The target is prefoldin subunit 6 from Chlorophyta.

Target sequence: MADPKLKALEQSLQAEADGLKSLEREGQRAQQAQQQFIQQQNENQMVLKELETLEDDNGVYKLVGPVLIKQDLVEARSNVKKRLELISGELSRIDSQLKNLSKEGQRKQQQGMKLQQELQRLQQSSRQ

Starting nanobody, numbered sequentially along the chain: DVQLVESGGGLVQPGGSLRLSCAASGDTFSVSLYGWYRQAPGKQRELVATITSGGSTNYADSVKGRFTISRDNAKNTVYLQMNSLRPEDTAVYYCNAKSLRVEGIVIEYWGQGTLVTVSS

Predicted structure:
């Protein structure tokens, strides 16, 4: 009654569809993280620019709970630069992740189209 | 950047009143705290009054009840109303702004100062 080849093909098609949904969710999460890091990068770049224009008369502090702690200006600049390096590394990692997801998605779409064509071929043959 | 320009200083008799203004420009949305400081000849600069972005105020004990800090957000201006002035209030008055940045970094800005002299 049920064609085993038709059942196997339907199961393979479902697996490819599920895989594409999983890749889509992972891509959406990666894109959300990317936007957060870009915002952090922009904020830290603005702070660094401002710190680089300060003169000795200006004060720089760190707010720790309710307390302001005076900071050395050279150390403050260095800490922001280190943070920018970390953010740049995370953005590079996410860019590679998104490229890999796109490639894997394209492969699954191609396989899904192939399986759909074979499924339609088998269904038409059985009617005839 | 934040720029601060004070005005309103001058000579006044004891018991008199004077209103100082501090015009703020630049990135004023980032300012979390405005303040007035003063420095008399030969003395260290001291806090007079502060006002937060939310409007909460704080005063040095020496000026409580006599001085009032306020702000006009539409004009980006902070005021110090000084009443019942005493010779001991004679000083250069400085406007101060503290801007909160990411990671708890706070950048402090100063105006050039305005001279208040209380003398008969």
């Amino acid at each position: 009654m049920a064609d085993p080849k038709l059942k196997a093909l339907e199961q393979s098609l479902q697996a490819e569809a599920d895989g594409l949904k999983s890749l889509e969710r992972e891509g959406q999460r990666a894109q959300q993280a990317q936007q957060q890091f870009i915002q952090q990068q922009n904020e830290n770049q603005m702070v660094l620019k401002e710190l680089e224009t300060l003169e000795d008369d200006n004060g720089v502090y760190k707010l720790v709970g309710p307390v302001l702690i005076k900071q050395d200006l050279v150390e403050a600049r260095s800490n922001v630069k280190k943070r920018l390096e970390l953010i740049s590394g995370e953005l590079s990692r996410i860019d590679s992740q998104l490229k890999n997801l796109s490639k894997e998605g394209q492969r699954k779409q191609q396989q899904g189209m192939k399986l759909q064509q074979e499924l339609q071929r088998l269904q038409q043959s059985s009617r005839q | 950047d934040v720029q601060l320009v004070e005005s309103g200083g001058g000579l006044v008799q004891p018991g008199g009143s004077l209103r100082l203004s501090c015009a703020a420009s630049g990135d004023t949305f980032s300012v979390s705290l405005y303040g007035w400081y003063r420095q008399a000849p030969g003395k260290q600069r001291e806090l007079v009054a502060t006002i937060t972005s939310g409007g909460s105020t704080n005063y040095a004990d020496s000026v409580k009840g006599r001085f009032t800090i306020s702000r006009d957000n539409a004009k980006n201006t902070v005021y110090l109303q000084m009443n019942s002035l005493r010779p001991e209030d004679t000083a250069v008055y400085y406007c101060n702004a503290k801007s909160l940045r990411v990671e708890g970094i706070v950048i402090e800005y100063w105006g050039q100062g305005t001279l208040v002299t209380v003398s008969s």

All structures and shifts in binding described here are computed, not measured.

What happens when the nanobody's CDR3 loop takes R101H, V102I, G104R and I107Q? Predicted affinity decreases sharply, and the variant cannot be placed reliably. R101 normally forms a salt bridge with target E50, while I107 rests against target E50, L51 and L54. Mostly neutral histidine and polar glutamine plausibly suit these jobs poorly, though no single change can be blamed.

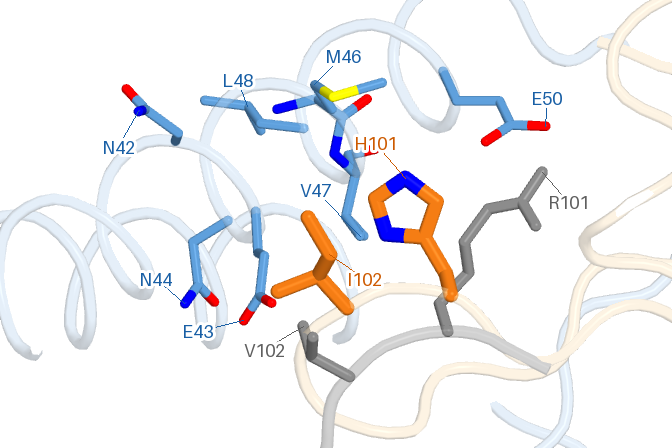
V102I and R101H overlaid on the earlier pose near target E43, V47 and E50, with old side chains gray, new ones orange and target residues blue. These views use one predicted model apiece and draw its polar contacts as dashes; the text counts only contacts that most of the models share.

How about S32N, S56G, S99P and I105L? There is a large decrease in predicted affinity, with no dependable pose. The first three positions have no steady target contact, and I105 only grazes target V47, V60, Y61 and V80. Proline restricts the backbone, so it might distort CDR3.

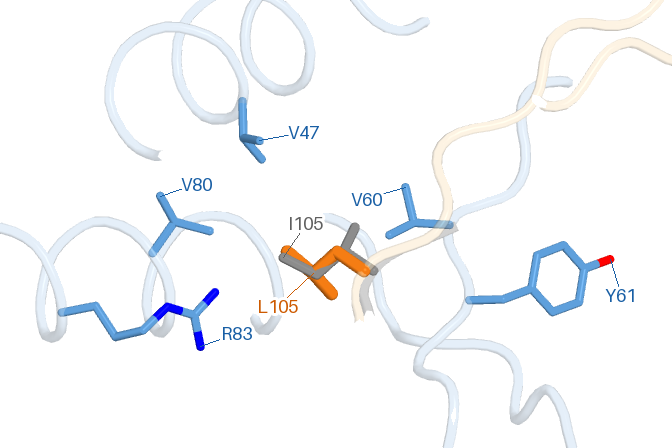
I105L beside target V47, V60, Y61 and V80.

What do the bulkier side chains of L100Y, G104L, V106W and I107W do? Predicted affinity decreases steeply, and the binding geometry becomes uncertain. In the working design, G104 and V106 form backbone hydrogen bonds with L63 and Y61 on a target strand. So much added bulk may crowd that pairing.

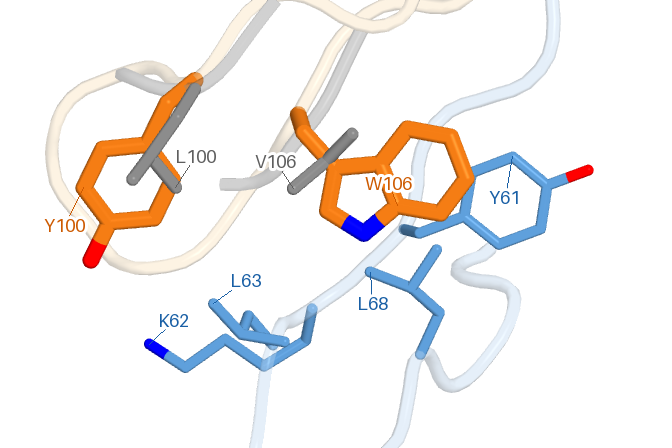
V106W and L100Y overlaid on the earlier pose near target Y61, L63 and L68.

Where do R101S, V102L, I105W and E108S lead? To a large decrease in predicted affinity, again without a trustworthy structure. The serines remove the arginine that pairs with target E50 and the glutamate that hydrogen-bonds to target Y61, but their effects cannot be separated from the other changes.

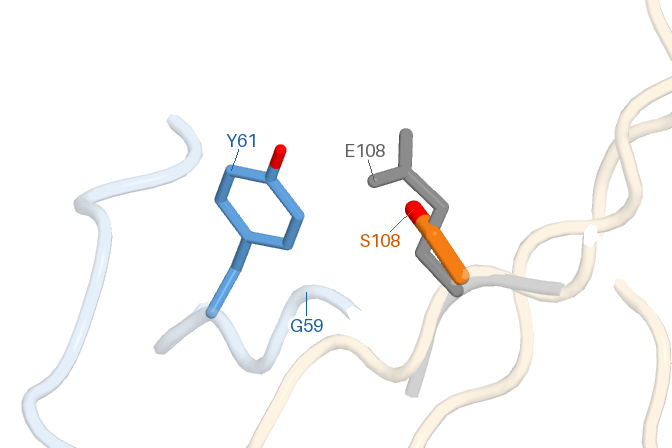
E108S overlaid on the earlier pose beside target G59 and Y61.

What comes of pairing S32I in CDR1 with V102Y in CDR3? Predicted affinity is about the same. Valine touches target E43, whereas tyrosine spreads across Q40, E43 and N44 on that helix. Position 32 still has no steady contact, and the binder's E108 loses its backbone hydrogen bond to target N58.

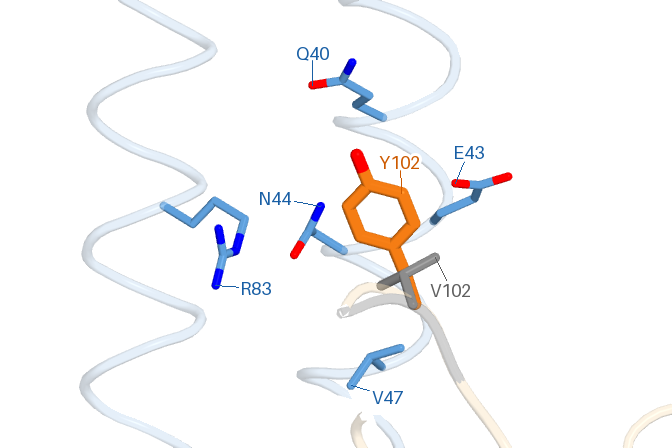
V102Y beside target Q40, E43 and N44.

Does T52S in CDR2 make a difference? Predicted affinity holds roughly level. Neither threonine nor serine makes steady contact with the target, so trimming a methyl group here seems to matter little.

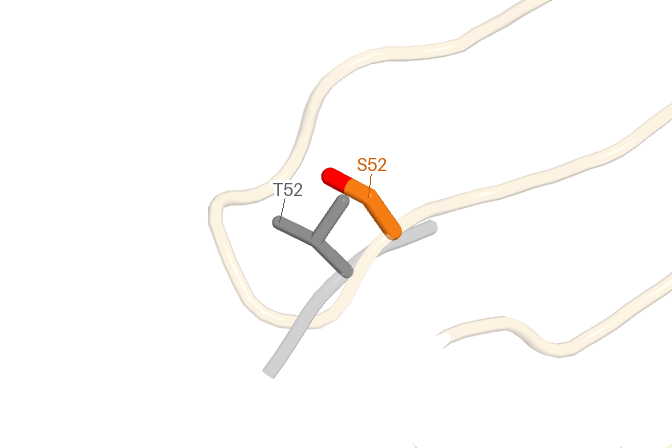
T52S, with no target residue close enough to draw.

And T52S together with V102Y? Predicted affinity decreases. The pose is too uncertain to show what replaces valine's contact with target E43. Since T52S alone is neutral, the tyrosine or the combination is the likely cause. The starting nanobody remains the working design.

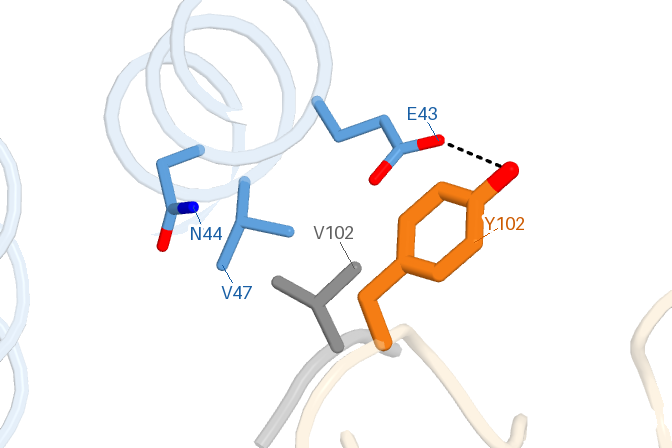
V102Y near target E43, N44 and V47.

What does S32I do alone? Predicted affinity increases, and the change joins the working design. Like serine, isoleucine has no steady target contact, but the binder's L100 now leans on target L63, and E108 gains a hydrogen bond to the backbone of target G59. The effect appears indirect, perhaps through how CDR3 settles.

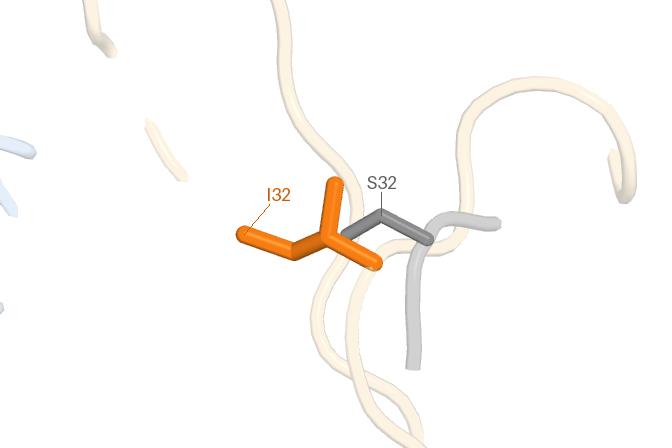
S32I, with no target residue near enough to show.

What if two CDR3 glutamates become glycine, through E103G and E108G? Predicted affinity increases, and both changes are kept. Position 103 stops touching target R83, and position 108 gives up its side-chain contacts with target G59 and Y61. Their backbone hydrogen bonds to target K62, N58 and G59 survive, and framework residue W110 now meets target N58. Less negative charge or greater backbone freedom may outweigh the lost contacts.

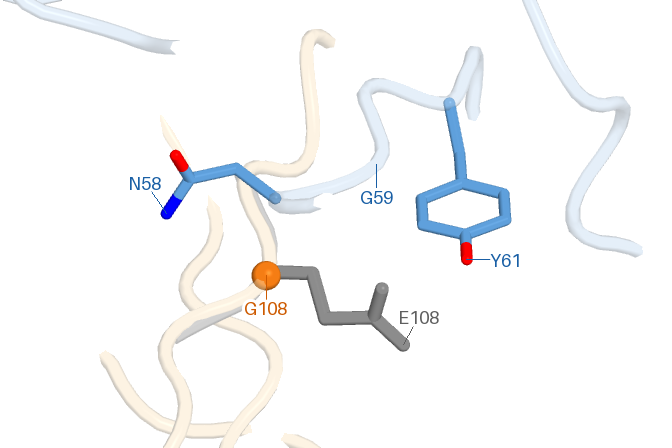
E108G beside target N58, G59 and Y61.

How do I32V, V106T, I107F and Y109N fare? Predicted affinity decreases greatly, and no reliable pose emerges. In the working design, V106 lies against target Y61 and L68, I107 against L51 and L54, and Y109 touches L54 while hydrogen-bonding to E50. Two more polar side chains and a bulky ring may fit this largely hydrophobic surface poorly.

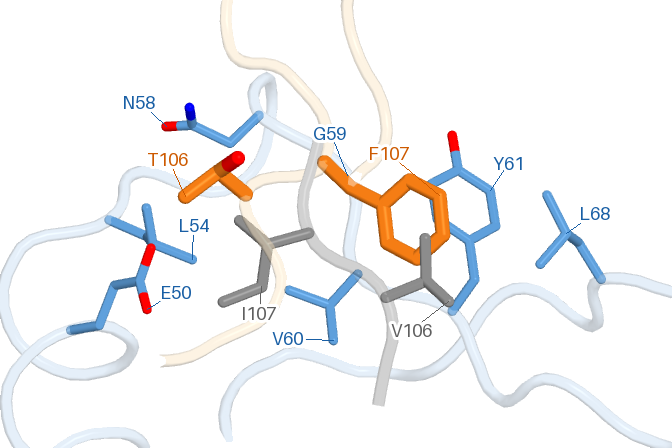
I107F and V106T overlaid on the earlier pose near target E50, L54, Y61 and L68.

What about K98N and I105L, with the glutamates restored by G103E and G108E? The result is a large decrease in predicted affinity. The glutamates regain contacts with target R83 and Y61, and L105 settles against target L51 and V60. However, K98 lies on target Y61 and L68, whereas asparagine merely brushes Y61, and the binder's W110 lets go of target D57 and N58. These losses may count for more than the gains.

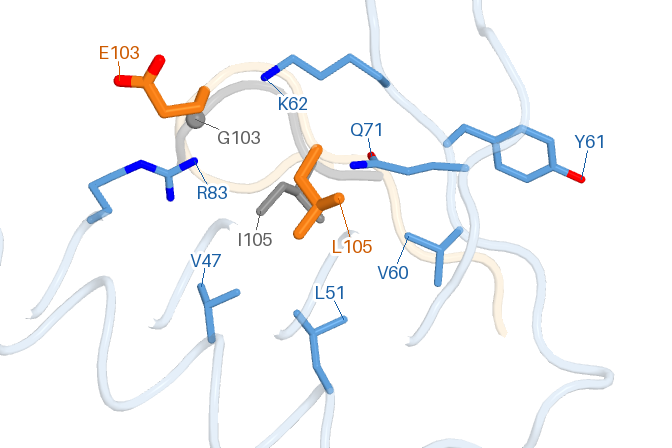
I105L and G103E near target L51, V60, K62 and R83.

What follows from S56I, S99L, V102Y and G104R? Predicted affinity increases, and all four enter the working design. Y102 adds target Q40 to valine's contacts with E43 and N44. R104 keeps the backbone pairing with target L63, while also lying against that residue and adding a hydrogen bond to its backbone. Positions 56 and 99 still lack steady contacts, and R101 slips off target V47. The new contacts plausibly help, but this trial isolates none of them.

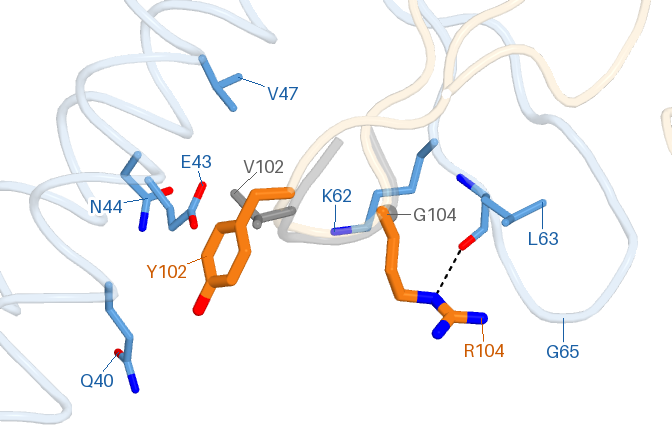
V102Y and G104R beside target Q40, E43, N44 and L63.

How does the loop respond to G103W? Predicted affinity is essentially unchanged, so glycine stays. Glycine by now only skims target K62, while tryptophan reaches Q40, N44 and R83 and hydrogen-bonds to E43. The neighboring Y102 trades target N44 for M46 and V47, suggesting that the two rings compete for one surface.

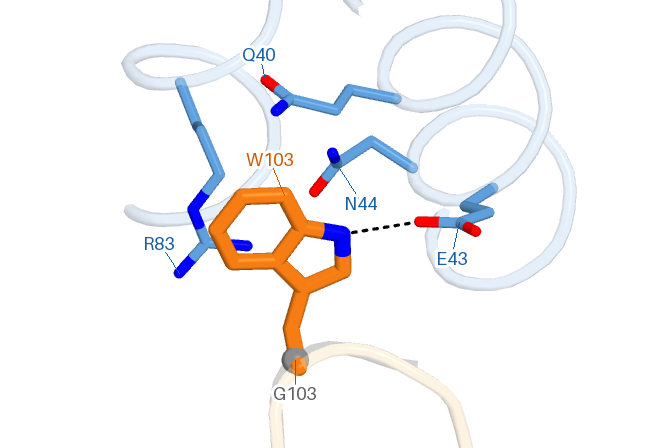
G103W among target Q40, E43, N44 and R83.

What is the effect of I107M? Predicted affinity decreases sharply, and the variant has no convincing placement. Methionine is hydrophobic too, but unbranched and more flexible. The patch formed by target E50, L51 and L54 therefore seems to favor isoleucine's shape, which fits the losses in every other trial that replaces it.

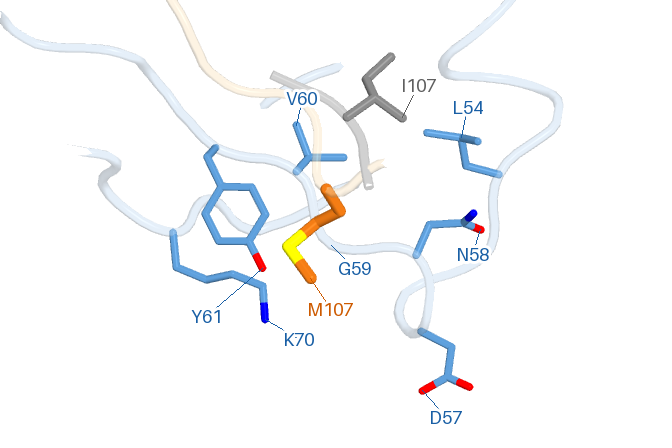
I107M overlaid on the earlier pose near target L54, V60 and Y61.

How do Y102M and G108F work together? Predicted affinity decreases, and neither is kept. Methionine touches target N44 and V47, giving up Q40 and E43. F108 keeps the backbone bonds and covers target G59 and Y61, but the binder's K98 loses its hold on target Y61 and L68. R104 also stops resting on target L63 and approaches the like-charged R83. These knock-on shifts may explain the loss.

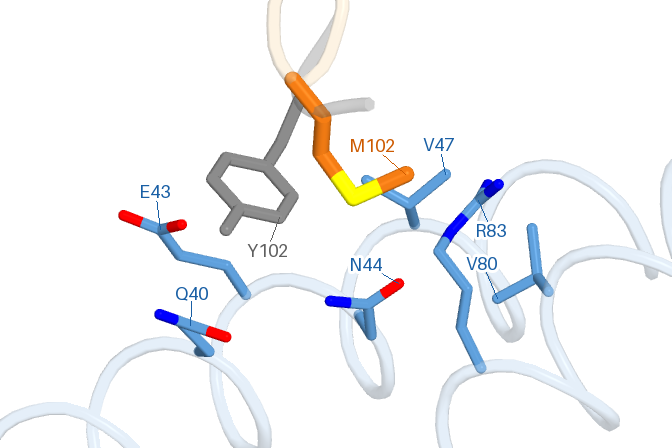
Y102M near target Q40, E43, N44 and V47.

What does Y109E bring? A steep decrease in predicted affinity, with an unresolved pose. Tyrosine hydrogen-bonds to target E50 and rests on L54. Glutamate removes the ring and would put a negative charge beside E50, so repulsion is a reasonable inference.

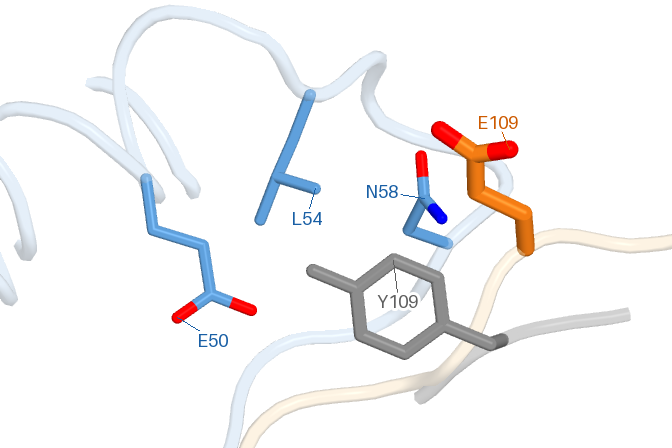
Y109E overlaid on the earlier pose beside target E50, L54 and N58.

The best design overall carries S32I, S56I, S99L, V102Y, E103G, G104R and E108G. Its predicted affinity is far higher than the starting nanobody's, and its interface is modelled with confidence.

Its sequence: DVQLVESGGGLVQPGGSLRLSCAASGDTFSVILYGWYRQAPGKQRELVATITSGGITNYADSVKGRFTISRDNAKNTVYLQMNSLRPEDTAVYYCNAKLLRYGRIVIGYWGQGTLVTVSS

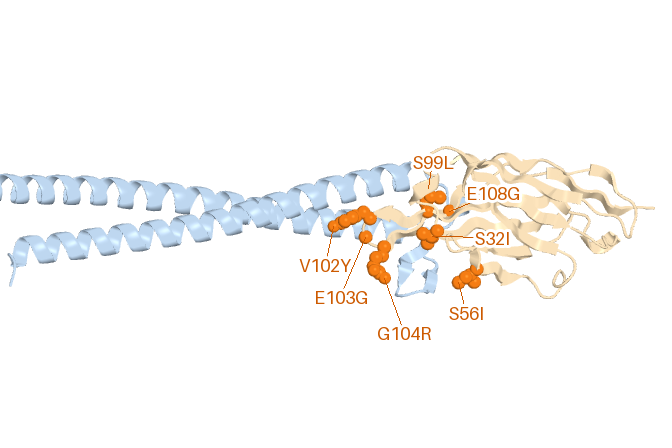
The whole final complex, with the target pale blue, the binder pale orange and side chains that differ from the start as orange spheres.

The predictions favor a CDR3 that pairs its backbone with target L63, Y61 and G59 through binder positions 104, 106 and 108. Around that pairing, they favor valine at 106 and a long lysine at 98 over target Y61 and L68, and isoleucine at 107 against L51 and L54. Target E50 is best matched by a positive R101 and a hydrogen-bonding Y109, while the binder's W110 bonds to the backbone of target D57.

Isoleucine at binder position 32 seems to help indirectly. Glycines at 103 and 108 are favored as a pair, and Y102 and R104 only within a larger set of changes. The predictions argue against replacing I107, putting an acid beside target E50, or adding bulk simply to make more contacts.